Designing a minibinder for a Brevundimonas transposase domain

The starting design is a 63-residue helical minibinder that lays its first two helices against a transposase IS200-like domain-containing protein from Brevundimonas. It rests on the target's N-terminal helical region and C-terminal strand. All structures and binding effects here are computed; none is measured.

Target sequence: MIPLAVKTLEYRSSITELVEQLNPALAITLAFNRDTTPDCAARDLRHLHARLDRMTLGPGWAKRVDHRTKYVAVIEHVDTNLHIHLALSCAPQFVEQIASAVAGIWKDMIPAGSVVVKAITDAPGWGRYISKAITPHTSALLLLP

Starting binder: MSEEQRRKLINLLVTQYMQARKFGFSPEEAIDMAYRVYQSYSGKFPVEPMTKEEVKKEIKKYL

Folding the sequences together gives this model.
Amino acid sequence: MIPLAVKTLEYRSSITELVEQLNPALAITLAFNRDTTPDCAARDLRHLHARLDRMTLGPGWAKRVDHRTKYVAVIEHVDTNLHIHLALSCAPQFVEQIASAVAGIWKDMIPAGSVVVKAITDAPGWGRYISKAITPHTSALLLLP
Amino acid sequence: MSEEQRRKLINLLVTQYMQARKFGFSPEEAIDMAYRVYQSYSGKFPVEPMTKEEVKKEIKKYL
């Protein structure tokens, strides 16, 4: 039996590797500022993702699978104020468009919600930071598109 | 794929399943979430192809 600590370290390493390979441009923190559940939050993230892809790719966005934005996300603070920490990868020409639009889109979906957007200049560092929130005993959950 | 890579992948999938269950997702939803992790991982690293049913069977070995 592999010790829990070793399993946790390997899981965190795998998450860090996923973030590095994503080569994300933006770190986006989505706050609900109201009661919600992990299931509802996961659904709302998928809706946000679809709106971002429709904005950048147009009405045919769903068929352009290879061009869709990609992300690694973590749910945190489930019991207090649920947040989603999102590392997002997109074509370079869309980075500024997404960065300026995401807060408005989120506010339209979640009127009480708020957003923080930052450029990622150190993807390995961001990956290590977010992976520390994920342990078997934490209230953090990985979400992928 | 090396034996070490396979062990890391299985740990990743099982951990995702267990975390999803801890967060209140059904067994079926937790398998789907783990399969999404497999898809992301297999798109970046050379691993043997696995169907969703094969991922489910692998996870079940460790439950």

Each trial mutates the binder and compares it with the incumbent, the best design so far.

1. Problem: Binder R36, on helix 2, hydrogen-bonds to the backbone of target P145 but lies near the like-charged target R46. Sort R36→L into one of three predicted bins: stronger binder, weaker binder, or no change. Solution: Weaker binder, by far, with no reliable pose. Leucine removes the repulsion, but its side chain cannot make the hydrogen bond, which may matter more. The starting design stays.

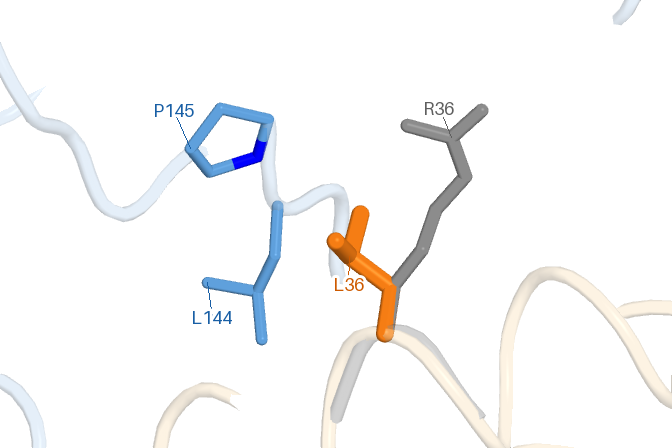
R36→L overlaid on the earlier pose near target L144 and P145, with the old side chain gray, the new one orange and target residues blue. Only one of the repeated predictions is pictured each time, with dashes for its possible hydrogen bonds; the text counts only contacts that most of the models share.

2. Problem: Binder Q19, on helix 1, hydrogen-bonds to the backbone of target A140, as R36 does to target P145. How is predicted binding affected by Q19→D/R36→M? Solution: Very negatively, and the placement becomes uncertain. Neither new side chain can donate a hydrogen bond, so either could be responsible. Both are dropped.

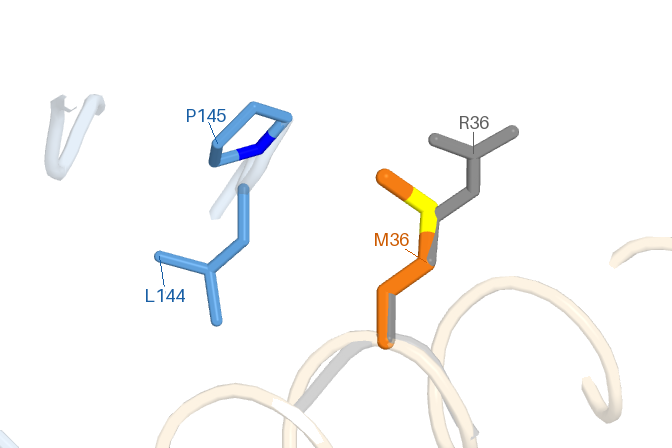
R36→M overlaid on the earlier pose beside target L144 and P145.

3. Problem: With binder R36 still bonding to target P145, might the R36→Y variant be expected to bind more poorly? Solution: Yes, much poorer binding is expected, without a dependable pose. Tyrosine can donate a hydrogen bond, so the site probably also needs arginine's flexible reach or positive charge. Arginine stays.

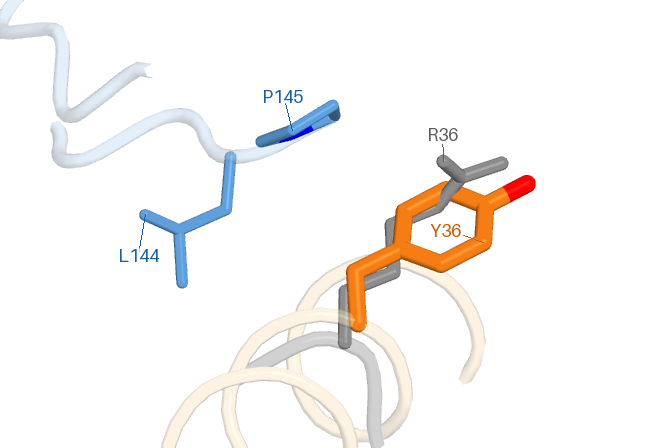
R36→Y with target L144 and P145.

4. Problem: Binder K22, on helix 1, hydrogen-bonds to the backbone of target P136. Say we engineer in K22→D. Is the prediction a gain, a loss, or no real change in binding? Solution: A large loss, with no trustworthy placement. A short, negative side chain is probably a poor partner for backbone oxygens. Lysine is kept.

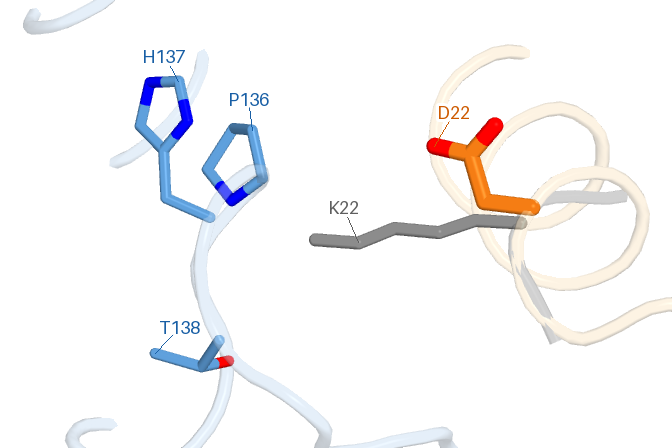
K22→D overlaid on the earlier pose near target P136, H137 and T138.

5. Problem: Binder S40, on helix 2, only grazes target L18 and L144. Following S40→A, how does predicted binding compare with the incumbent's? Solution: It is comparable. Alanine grazes the same leucines, suggesting that the serine hydroxyl contributes little. The incumbent stands.

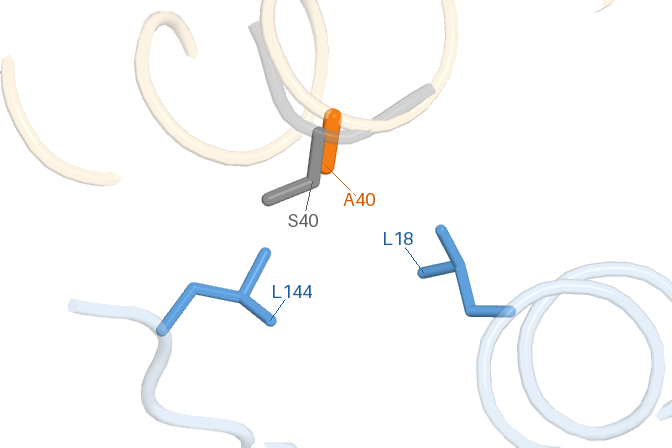
S40→A beside target L18 and L144.

6. Problem: Binder F23, on helix 1, rests against target P38, V78 and S139 through L141. Binder E29, on helix 2, sits near the like-charged target D39. Sort F23→M/E29→K by predicted binding: stronger, weaker, or no change. Solution: Stronger. M23 keeps those contacts and adds target I75, while K29 forms a salt bridge with D39. Binder A20 gains target L141, though binder K8 loses its salt bridge to target E17. Flexible packing and charge pairing may both help, and both mutations carry forward.

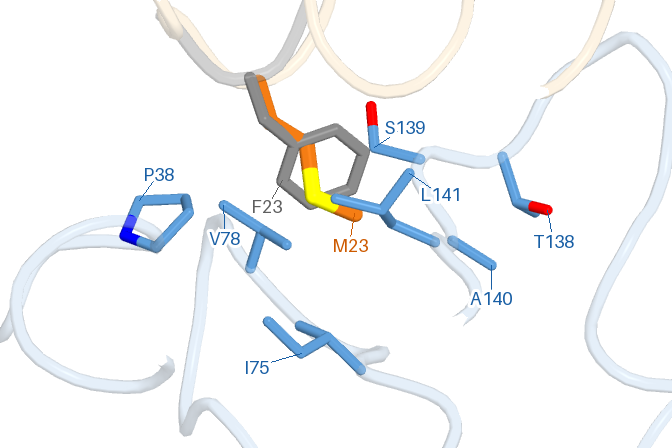
F23→M among target P38, I75, V78 and T138 through L141.

7. Problem: Binder T15, on helix 1, touches only target Y11. How is predicted binding affected by T15→M? Solution: Positively. Methionine spans target L4, K7, T8 and Y11, and binder Q16 gains packing against target L142. The added nonpolar contact apparently outweighs hydrogen bonds lost to target E10 and E17. M15 joins the incumbent.

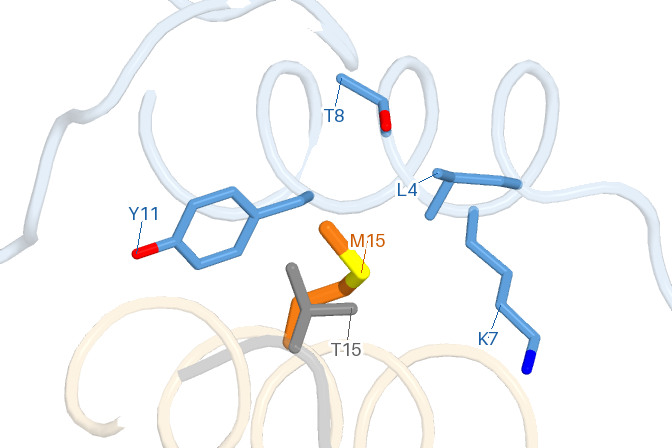
T15→M against target L4, K7, T8 and Y11.

8. Problem: Binder M15 covers that patch, and neighboring Q16 touches target L142 and hydrogen-bonds to its backbone and to target Y11. Might M15→D/Q16→Y be expected to bind more poorly? Solution: Yes, far more poorly, and no convincing pose emerges. A charge on the nonpolar patch or a bulky ring replacing glutamine could each explain it. Neither is kept.

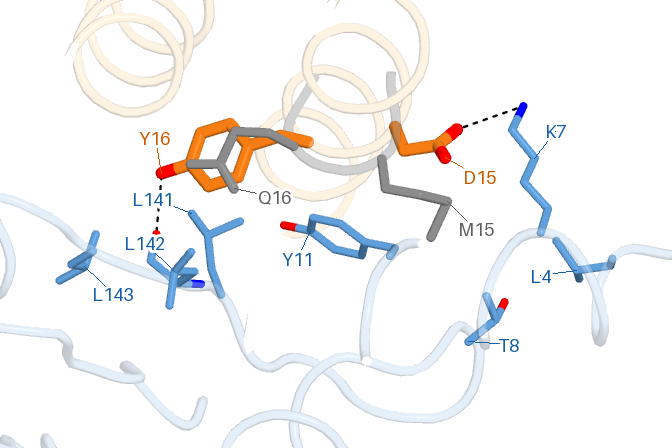
M15→D/Q16→Y with target L4, K7, T8, Y11 and L141 through L143.

9. Problem: On helix 2, binder K29 now just brushes target D39, and binder Y41 brushes target E17 and L18. Say we introduce K29→E/Y41→F. Predicted gain, loss, or no real change? Solution: Loss. F41 settles against L18, but E29 puts like charges together again, and binder V37 and F45 lose contact with target L142 and Q21, respectively. Repulsion is a plausible, though unisolated, cause. The pair is discarded.

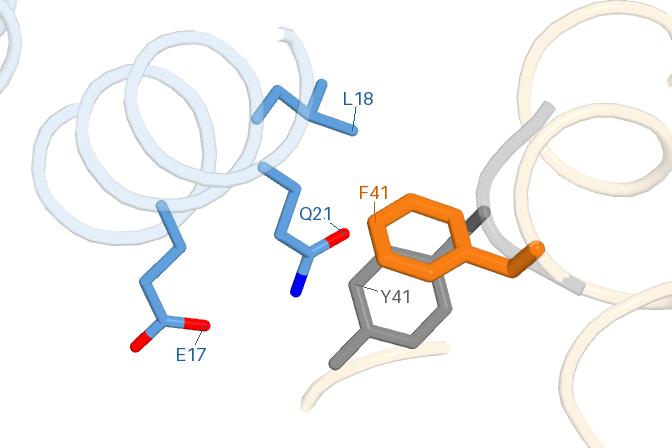
Y41→F near target E17, L18 and Q21.

10. Problem: Binder M15 lies across target L4, K7, T8 and Y11. Following M15→Q, how does the binder compare with the incumbent? Solution: It is predicted to bind worse. Glutamine is similar in length yet retains only Y11, so the patch seems to require nonpolar character as well as reach. Methionine remains.

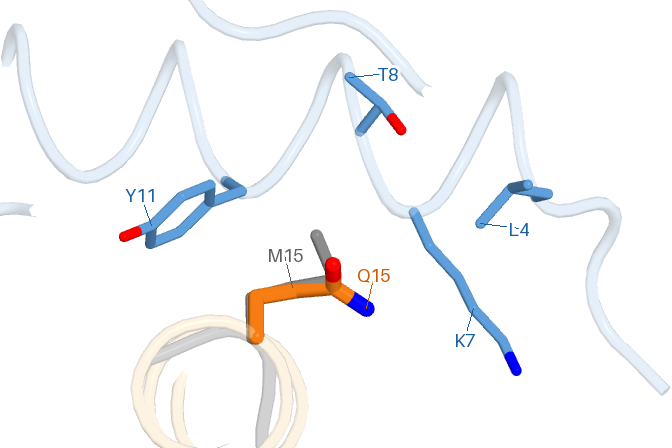
M15→Q beside target L4, K7, T8 and Y11.

11. Problem: Binder L12, on helix 1, contacts target Y11 and S14, while binder F45, in a loop, contacts target E17 and Q21. Sort L12→W/F45→Y by predicted binding: stronger, weaker, or no change. Solution: Weaker. W12 adds target L18 and Y45 hydrogen-bonds to E17, but binder Q16 and V37 lose packing on target L142, and V37 also on target L144. Tryptophan's bulk may push the binder off that strand. Both are dropped.

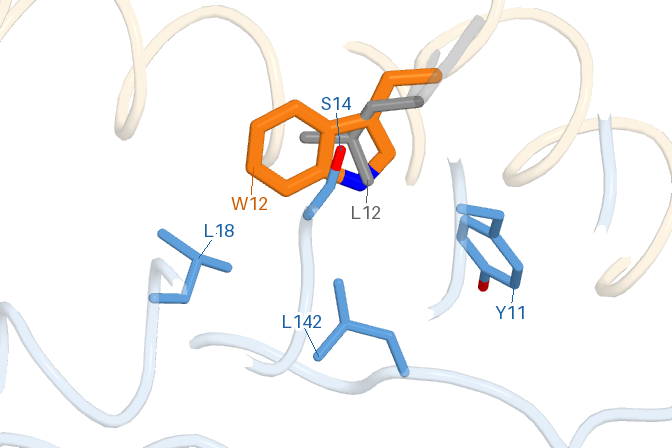
L12→W among target Y11, S14, L18 and L142.

12. Problem: Binder F45 contacts target E17 and Q21, whereas binder Y62, on helix 3, has no lasting target contact. How is predicted binding affected by F45→Y/Y62→E? Solution: It isn't, really. Y45 still rests on Q21, and E62 only skims target K7. This hints that tryptophan causes the loss in trial 11. The incumbent is unchanged.

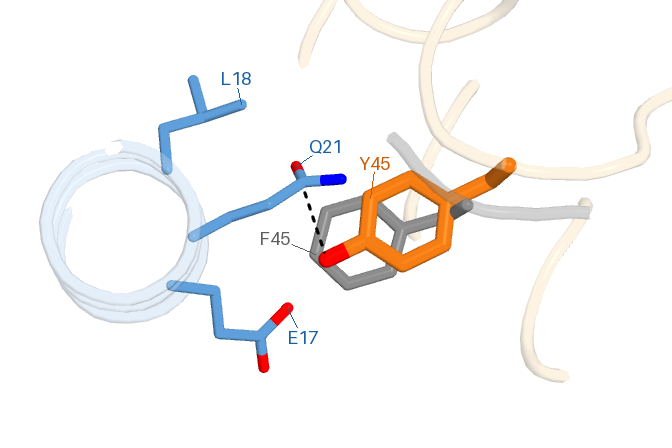
F45→Y near target E17, L18 and Q21.

13. Problem: Binder N11, on helix 1, lies against target K7 and hydrogen-bonds to its backbone. Might N11→T be expected to bind more poorly? Solution: Yes, much more poorly. Threonine touches target S14 instead, and binder Q16 loses its packing on target L142. The shorter, branched side chain probably cannot reach K7's backbone. Asparagine stays.

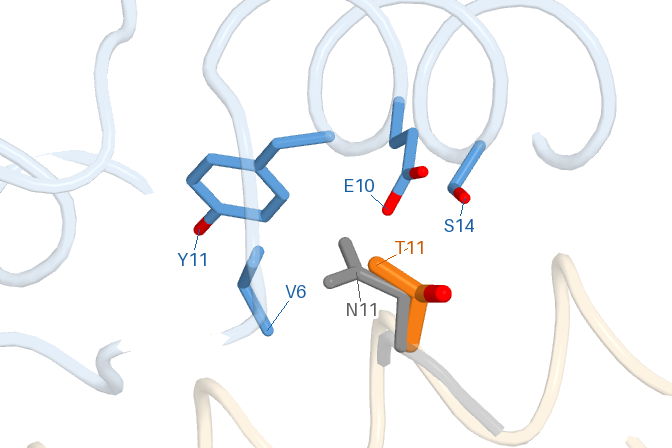
N11→T near target V6, E10, Y11 and S14, with the old binder overlaid on the new pose.

14. Problem: Binder K8, on helix 1, makes only glancing contact with target S14 and E17. Say we install K8→H. Predicted gain, loss, or no real change? Solution: A large loss. Histidine contacts target S13, S14 and E17 and hydrogen-bonds to S14, but the pose shifts. Binder Q5 gains target E17, while binder N11 leaves target K7 and binder L12 leaves target Y11. The new contacts seem a poor exchange, and lysine stays.

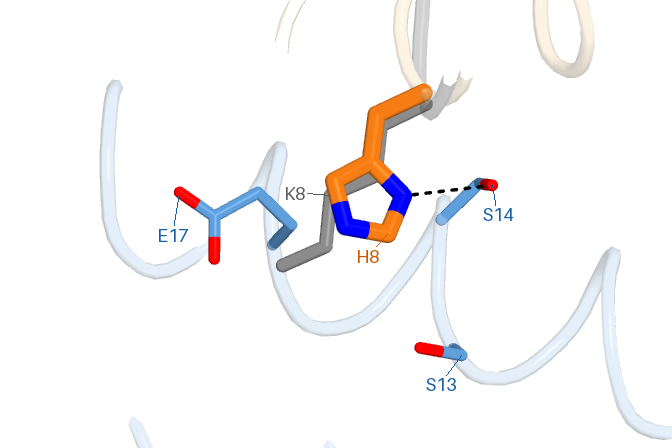
K8→H near target S13, S14 and E17, with the old binder overlaid on the new pose.

15. Problem: Binder S40 now grazes just target L144. Following S40→D, how does the binder compare with the incumbent? Solution: It is predicted to bind better. Aspartate packs against L144, and binder K44 gains a hydrogen bond to the backbone of target L18. Lying one helical turn away, D40 may steer that lysine through charge attraction. It carries forward.

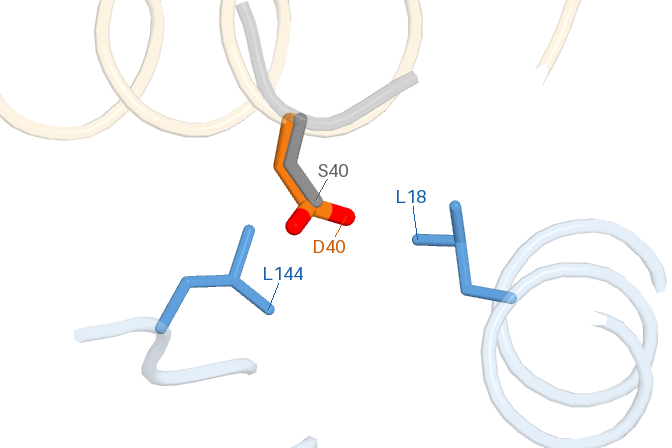
S40→D beside target L18 and L144.

16. Problem: Binder L12 contacts target Y11 and S14. Binder K44, on helix 2, bonds to the backbone of target L18 and touches target Q21. Sort L12→F/K44→R by predicted binding: stronger, weaker, or no change. Solution: Stronger. F12 adds target I15, L18 and L142, perhaps filling space that tryptophan overfills. R44 keeps lysine's contacts, adding packing on L18 and a hydrogen bond to Q21. Their contributions cannot be separated, and both are kept.

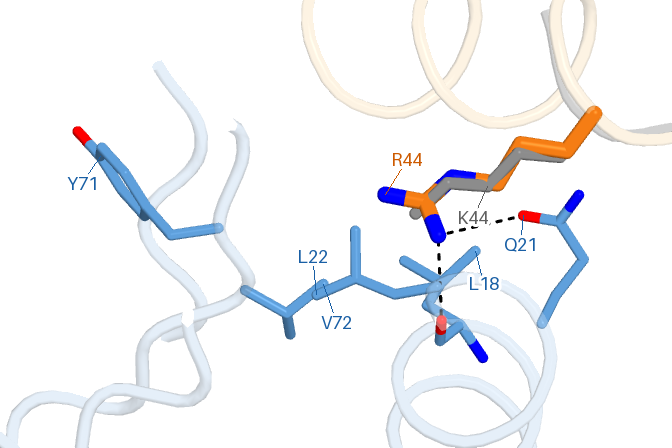
K44→R with target L18, Q21, L22, Y71 and V72.

17. Problem: Binder D40 rests against target L144. How is predicted binding affected by D40→L? Solution: Very negatively. Leucine touches both target L18 and L144, and binder K8 regains its salt bridge to target E17, yet binder R44 loses its packing on L18. The contacts hardly explain so large a drop, though leucine may crowd R44 or deprive it of a charge partner. Aspartate remains.

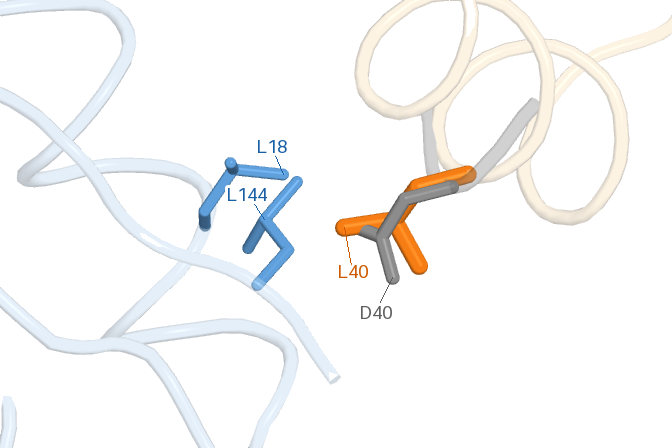
D40→L beside target L18 and L144.

18. Problem: Binder M23 contacts target P38, I75 and S139 through L141, and binder loop residue F25 covers target P38, D39 and L141. Might M23→V/F25→L be expected to bind more poorly? Solution: Yes, poorer binding is expected. V23 loses I75 and A140, L25 keeps only D39, and binder M33 leaves L141. The smaller side chains probably underfill this patch. Neither is adopted.

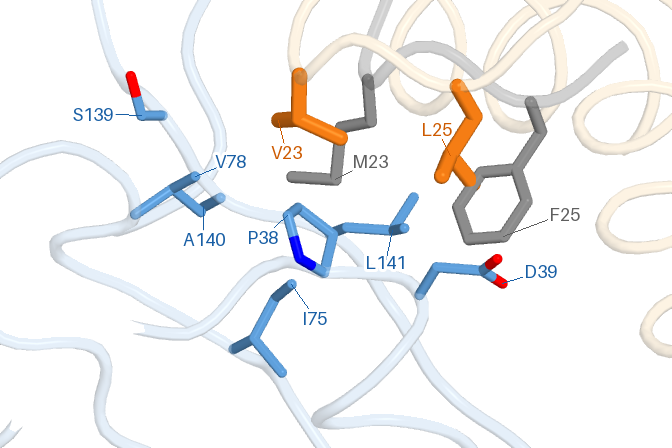
M23→V/F25→L among target P38, D39, I75, V78 and S139 through L141.

The best design comes from trial 16 and carries L12→F/T15→M/F23→M/E29→K/S40→D/K44→R. It has a confidently modelled interface and is predicted to bind far better than the start.

Final binder: MSEEQRRKLINFLVMQYMQARKMGFSPEKAIDMAYRVYQDYSGRFPVEPMTKEEVKKEIKKYL

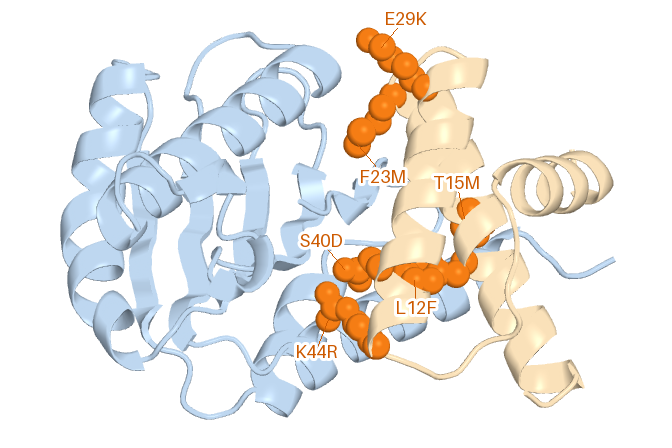
The whole final complex, with the target pale blue, the binder pale orange and side chains that differ from the start as orange spheres.

The predictions favor ample nonpolar side chains on three target patches: binder M15 over L4, K7, T8 and Y11; binder F12 between Y11, I15, L18 and L142; and binder M23 and F25 around P38 and L141. They also favor hydrogen-bond donors aimed at the target backbone, with binder N11, Q16, Q19, R36 and R44 meeting K7, L142, A140, P145 and L18, respectively. Binder K22 is best left in place, D40 suits the spot beside R44, and K29 complements target D39. Support for positions 12, 16, 19, 23, 25, 29 and 44 comes only from paired mutations.

The predictions disfavor replacing binder R36 or N11, and placing polar residues at 15, aspartate at 22, histidine at 8 or leucine at 40. More tentatively, they argue against tryptophan at 12, smaller residues at 23 and 25, and an acid at 29. Extra contacts appear to help only when the established ones are largely preserved.